Nanobody design against a Streptomyces lipid/polyisoprenoid-binding YceI-like domain-containing protein

Target sequence: MTVDGTWAITYQGPTGDKQADLVLSTDGTTMTGTFDGTPIDDGEIHGTEFSYTAKLTSPAKIKVKTTGTVDGDTMSGKVKAAFMTFKFSGKRKAE

Starting nanobody, numbered sequentially: QVQLQESGGGLVQAGGSLRLSCAASGNEDEIRYVGWYRQAPGKEREFVAAIKVSGGTEYADSVKGRFTISRDNAKNTVYLQMNSLKPEDTAVYYCASYNFKYWGQGTQVTVSS

Here is the predicted structure of the unmutated complex.
Amino acid sequence: MTVDGTWAITYQGPTGDKQADLVLSTDGTTMTGTFDGTPIDDGEIHGTEFSYTAKLTSPAKIKVKTTGTVDGDTMSGKVKAAFMTFKFSGKRKAE
Amino acid sequence: QVQLQESGGGLVQAGGSLRLSCAASGNEDEIRYVGWYRQAPGKEREFVAAIKVSGGTEYADSVKGRFTISRDNAKNTVYLQMNSLKPEDTAVYYCASYNFKYWGQGTQVTVSS
């Protein structure tokens, strides 16, 4: 099981769902990568559960904490910012 | 339906203070959360601070220790007390409801060096 690779993320937005690419690499429990081209911070993975910090840029730039679970070629979870919570889902992209 | 109206902006010298107000009206559930955001010329709009009806607050790192958000539930009004203002705080300041659903029209804050 590895989360390494590129994931197609769909997440809630105010006017409908938004799309983004999440690129992940792991080294032990440390997770690095990019969300929509911007580096993620504080990435961790433990078993099937992961978390990281990123920045959304629309409708406003805001720091977010993402937590989620990987199941094979899918993932799902929550994005939290300033007391707001948004759901996301993801599918592994073909190489 | 929710309406949000900002006020209290103006010109202030660096090191000075301003207090912004966001008057909220409409559906009670939709105004239990208010956030402040700002947009400087040529920059993306960014989060500043948020407050829940319960009194919980959160701040962007760039304003912690200088800005204080508060609310008066009887008046349905949220305040942003801005102290130790810097030229980089110059922006149009907006208040918005949960999930960015409703926005005010904005109020200009200009901090001169």

All structures and outcomes here were predicted by computation rather than measured.

Round 1. Aspartate in place of Asn99 and histidine in place of Phe100, both in the nanobody's CDR3, gave a far poorer predicted binder. Asn99 had rested against target Phe86, and Phe100 against target Pro59 and Met84. The variant could not be placed reliably, but adding charge and polarity beside this nonpolar patch was plausibly costly.

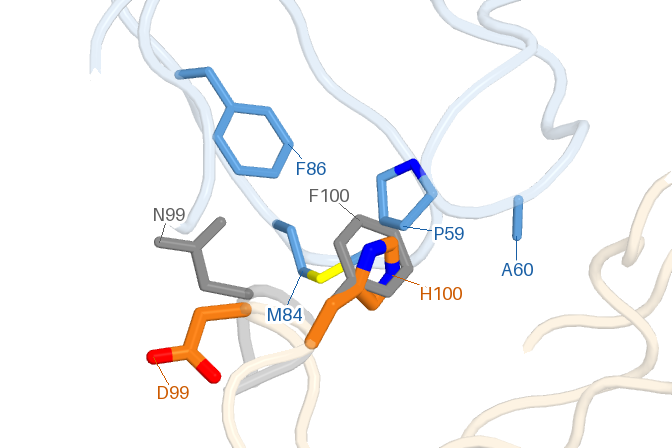
Asp99 and His100 overlaid on the earlier pose near target Pro59, Met84 and Phe86, with old side chains gray, new ones orange and target residues blue. The close-ups each come from a single predicted structure, whose polar contacts are dashed; only those that persist from model to model count as bonds in the text.

Round 2. With alanine in place of Gly56 in CDR2 and tryptophan in place of Phe100, the nanobody was a better predicted binder and became the working design. Alanine's methyl group firmed up a glancing contact with target Phe83. Trp100 kept target Pro59 and Met84 and also reached Pro14, Ile62 and Phe86, suggesting that the larger ring filled the hydrophobic patch more fully. Either edit could have contributed.

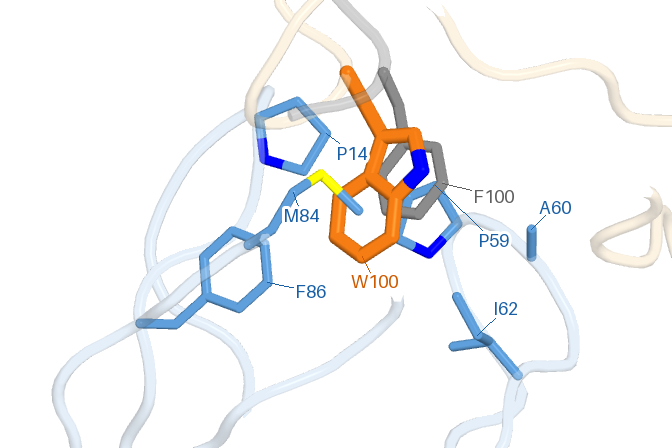
Tryptophan in place of Phe100, among target Pro14, Pro59, Ile62, Met84 and Phe86.

Round 3. Valine in place of Tyr33 in CDR1 and leucine in place of Asn99 made a better predicted binder, and both were kept. Tyr33 had hydrogen-bonded to the backbone of target Ala82 and covered Ala82, Phe83 and Met84. Valine touched only Phe83, but the binder's Ala50 now met Ala82 and Phe83. Leu99 added target Met84 to the existing Phe86 contact, so nonpolar packing may have offset the lost bond.

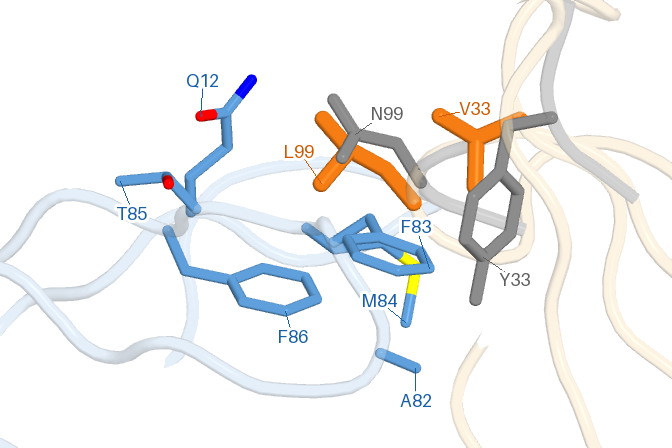
Val33 and Leu99 beside the target stretch from Ala82 to Phe86.

Round 4. A far poorer predicted binder came from isoleucine in place of Val33 and serine in place of Leu99. Isoleucine met target Phe83 just as valine had. The short, polar serine gave up target Met84 and Phe86 and only grazed Pro14, the most visible explanation. The binder's Glu46 and Ala50 also lost target Lys61 and Ala82, respectively.

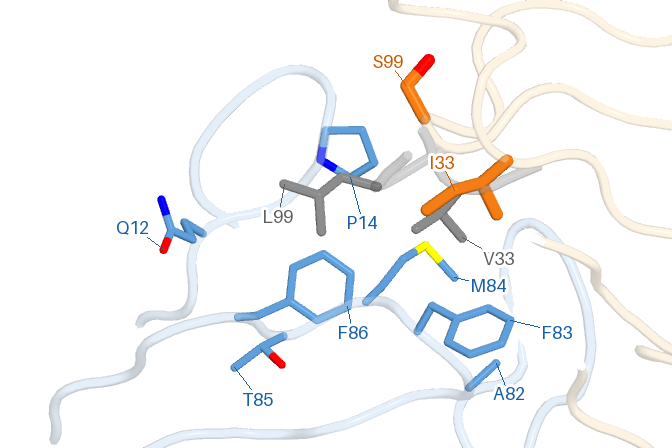
Ile33 and Ser99 with target Pro14, Phe83, Met84 and Phe86.

Round 5. Asparagine in place of Leu99 and phenylalanine in place of Trp100 restored the original CDR3 and yielded a poorer predicted binder. Position 99 lost target Met84, and position 100 lost target Ile62. A salt bridge from framework Asp61 to target Lys63 appeared, but apparently did not make up for the thinner packing.

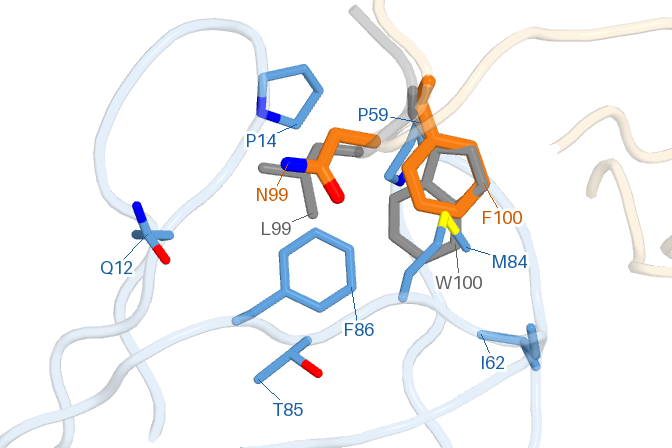
Asn99 and Phe100 near target Pro59, Ile62, Met84 and Phe86.

Round 6. CDR2 received valine in place of Ile51, valine in place of Thr57 and tyrosine in place of Glu58. The result was a far poorer predicted binder. Neither valine retained its predecessor's faint contact with target Phe83. Tyr58 reached target Ala82 as well as Phe83, but the binder's Phe47 and Ala50 lost Ala82, and its Ala56 lost Phe83. The bulky ring may have displaced its neighbors.

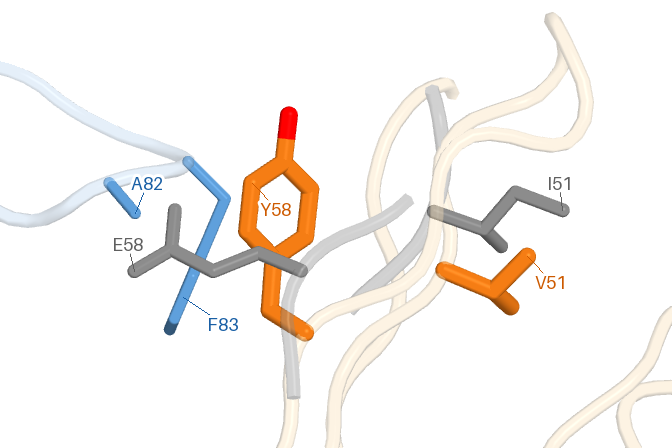
Val51 and Tyr58 with target Ala82 and Phe83.

Round 7. Combining isoleucine in place of Val33, serine in place of Ala50 in CDR2 and tryptophan in place of Ala56 produced a far poorer predicted binder. All three still touched target Phe83, although Ser50 lacked alanine's contact with target Ala82. So small a change in contacts does not explain the drop.

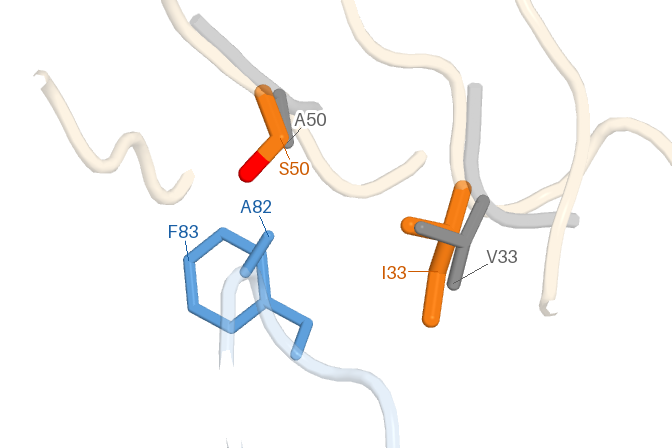
Ile33 and Ser50 beside target Ala82 and Phe83.

Round 8. Glutamine in place of Ala50, isoleucine in place of Thr57 and glutamate in place of Leu99 left the nanobody a far poorer predicted binder. Gln50 gained a hydrogen bond to the backbone of target Phe83 but lost Ala82, and the binder's Val33 came off Phe83. Position 57 remained peripheral. Glu99 lost target Met84 and set a negative charge beside Phe86, possibly a poor match for that surface.

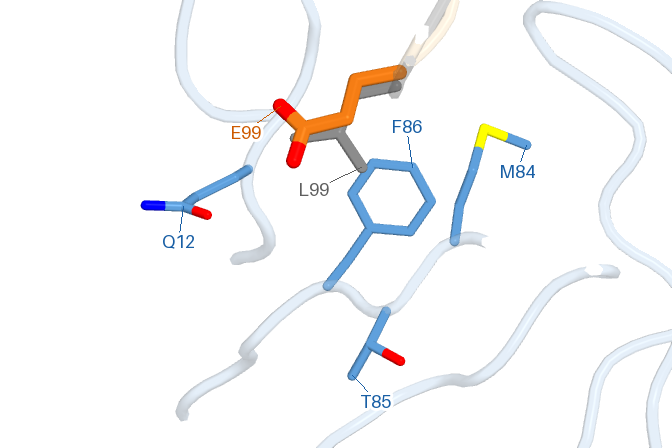
Glutamate in place of Leu99, near target Met84, Thr85 and Phe86.

Round 9. The variant with valine in place of Lys52 in CDR2 and valine in place of Trp100 was a far poorer predicted binder. Lys52 had lain against target Phe83, while Trp100 had spanned target Pro59, Ile62, Met84 and Phe86. No dependable structure emerged, though valine was probably too short to stand in for one or both.

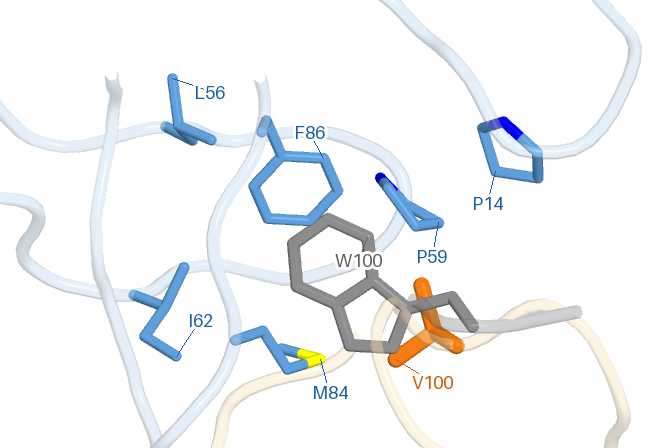
Val100 overlaid on the earlier pose, among target Pro59, Ile62, Met84 and Phe86.

Round 10. Phenylalanine in place of Thr57 and isoleucine in place of Leu99 resulted in a poorer predicted binder. Even a large ring at 57 only brushed target Phe83. Ile99 held target Phe86 but lost Met84, as did the binder's neighboring Tyr98. Isoleucine branches closer to the backbone than leucine, so shape may have mattered as well as hydrophobicity.

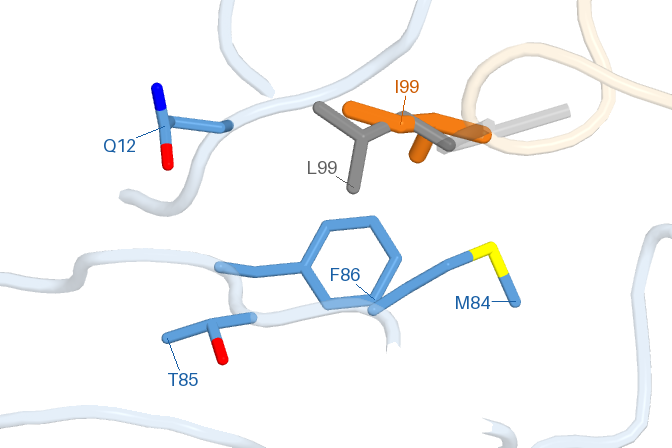
Isoleucine in place of Leu99, near target Met84 and Phe86.

Round 11. With tyrosine in place of Val33 and methionine in place of Ala56, the nanobody was neither a better nor a poorer predicted binder, and the working design stood. Tyrosine recovered its backbone hydrogen bond to target Ala82 and its wider packing, while the binder's Ala50 lost target Ala82 and Phe83. This looked like an even trade. Met56 simply maintained the contact with Phe83.

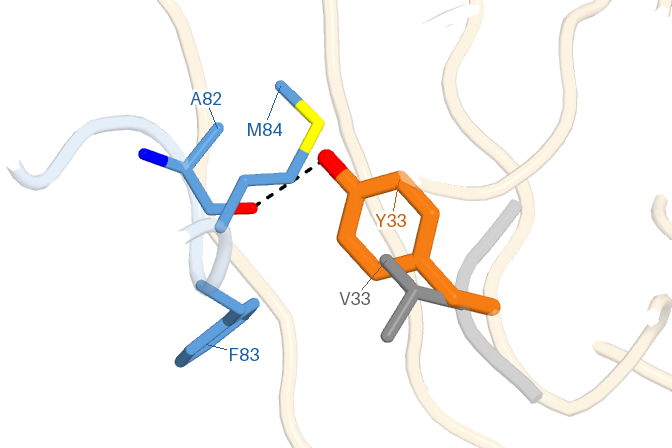
Tyrosine in place of Val33, with target Ala82, Phe83 and Met84.

Round 12. A poorer predicted binder followed from arginine in place of Ala56 and asparagine in place of Leu99. Arginine touched target Phe83, as alanine had. Asn99 again kept target Phe86 but lost Met84, and the echo of round 5 pointed to it as the likelier cause.

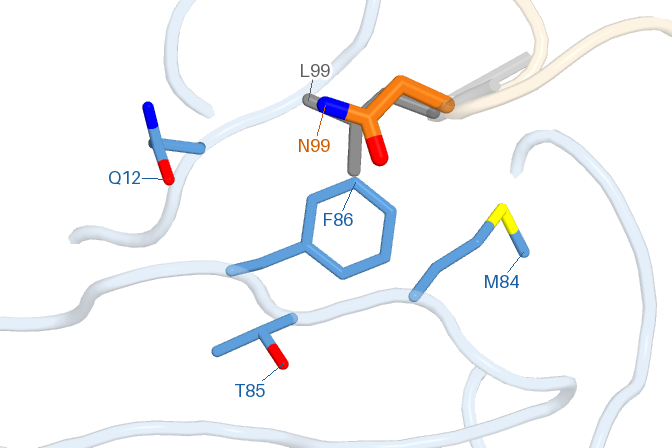
Asparagine in place of Leu99, near target Met84 and Phe86.

Round 13. Arginine in place of Ala56, threonine in place of Glu58 and lysine in place of Leu99 gave a better predicted binder, which became the working design. Arg56 stayed on target Phe83, and Thr58 covered both Ala82 and Phe83, which the binder's Ala50 released. Lys99 lost target Met84 but kept Phe86 and hydrogen-bonded to the backbone of Thr85, consistent with a long side chain that offers both hydrocarbon and a polar tip. Since round 12 also carried Arg56, the advantage over that variant lay in Thr58, Lys99 or both.

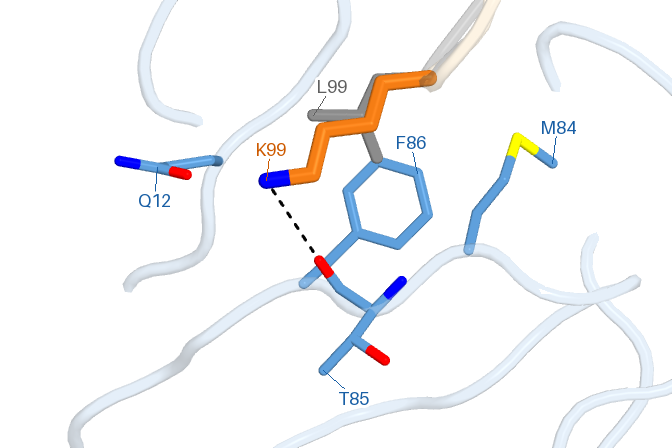
Lysine in place of Leu99, beside target Met84, Thr85 and Phe86.

Round 14. Tyrosine in place of Val33 and glutamate in place of Thr58 made a comparable predicted binder, and neither was kept. Tyr33 regained its hydrogen bond to target Ala82, Glu58 matched threonine's contacts with Ala82 and Phe83, and the binder's Tyr98 bonded to the backbone of target Thr85. The extra bonds brought no net gain. Unless the edits offset each other, Thr58 was dispensable, which hinted that Lys99 had mattered more.

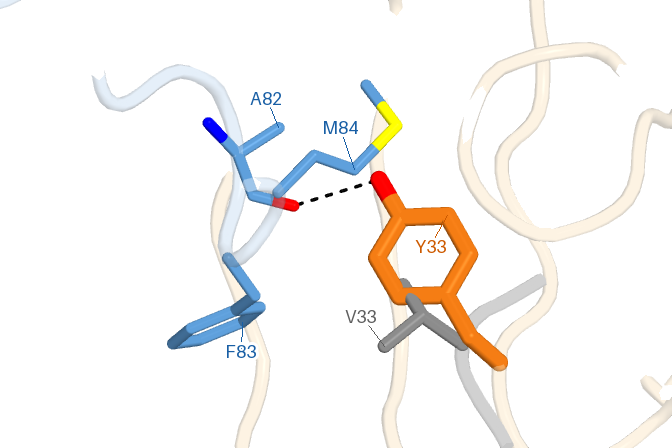
Tyrosine in place of Val33, against target Ala82, Phe83 and Met84.

Round 15. Proline in place of Val33 and asparagine in place of Thr58 turned the working design into a far poorer predicted binder. Both original residues had touched target Phe83, and Thr58 also Ala82. The variant's placement was too uncertain to read contacts from, though proline may have distorted the CDR1 backbone.

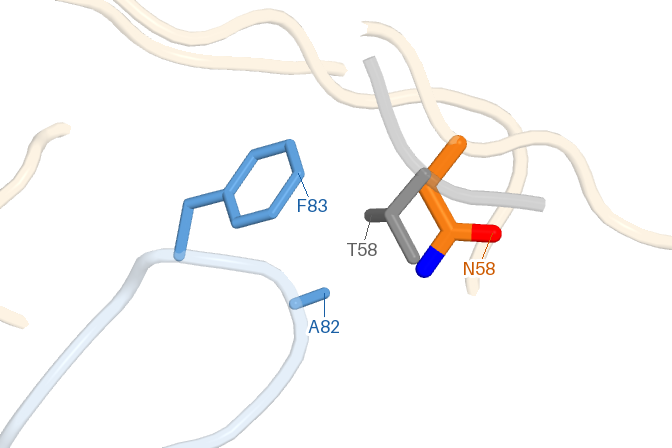
Asparagine in place of Thr58, with target Ala82 and Phe83.

Round 16. With leucine in place of Lys99 and tyrosine in place of Trp100, the nanobody was a poorer predicted binder. Leucine kept target Phe86 but could not hydrogen-bond to Thr85. Tyrosine retained target Pro59, Met84 and Phe86 but fell short of Pro14 and Ile62. Either loss could account for the decline.

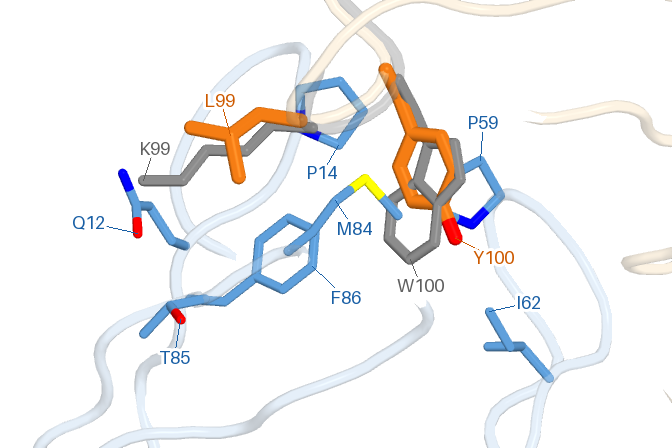
Leu99 and Tyr100 near target Pro14, Pro59, Ile62, Met84, Thr85 and Phe86.

The best design was that of round 13, a far better predicted binder than the start, with a confidently modelled interface. It carried Val33, Arg56, Thr58, Lys99 and Trp100.

Final sequence: QVQLQESGGGLVQAGGSLRLSCAASGNEDEIRVVGWYRQAPGKEREFVAAIKVSGRTTYADSVKGRFTISRDNAKNTVYLQMNSLKPEDTAVYYCASYKWKYWGQGTQVTVSS

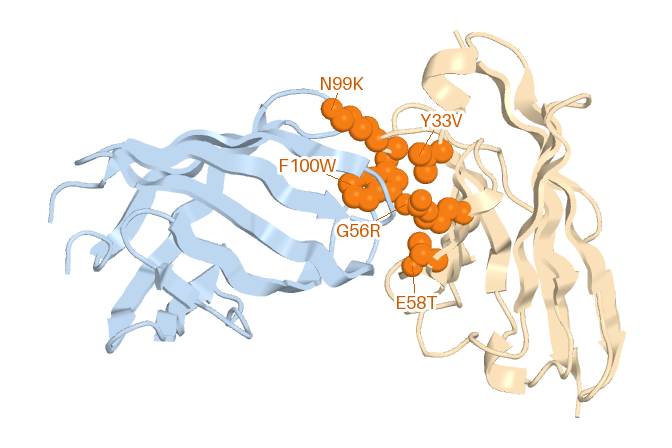
The final complex, with the target pale blue, the binder pale orange and side chains that differ from the start as orange spheres.

Because edits always came in groups, preferences at single positions remain inferences. The predictions favor tryptophan at binder position 100, spanning the hydrophobic patch of target Pro14, Pro59, Ile62, Met84 and Phe86. At 99 they favor lysine, lying along target Phe86 and bonding to the Thr85 backbone, with leucine as the next choice.

Around target Ala82 and Phe83, they favor valine or tyrosine at binder position 33, threonine or glutamate at 58, and keeping Ala50 and Lys52. Position 56 accepted alanine, methionine or arginine, while 57 offered little contact. The unedited framework also carried the interface: Arg45 and Phe47 paired backbone to backbone with target Lys61, and Tyr37 and Trp103 rested on target Ala60 and Pro59, respectively.

The substitutions to avoid, all found only in poorer predicted binders, are smaller side chains at 100, short polar or acidic residues or isoleucine at 99, proline or isoleucine at 33, polar residues at 50, tryptophan at 56, and tyrosine or asparagine at 58.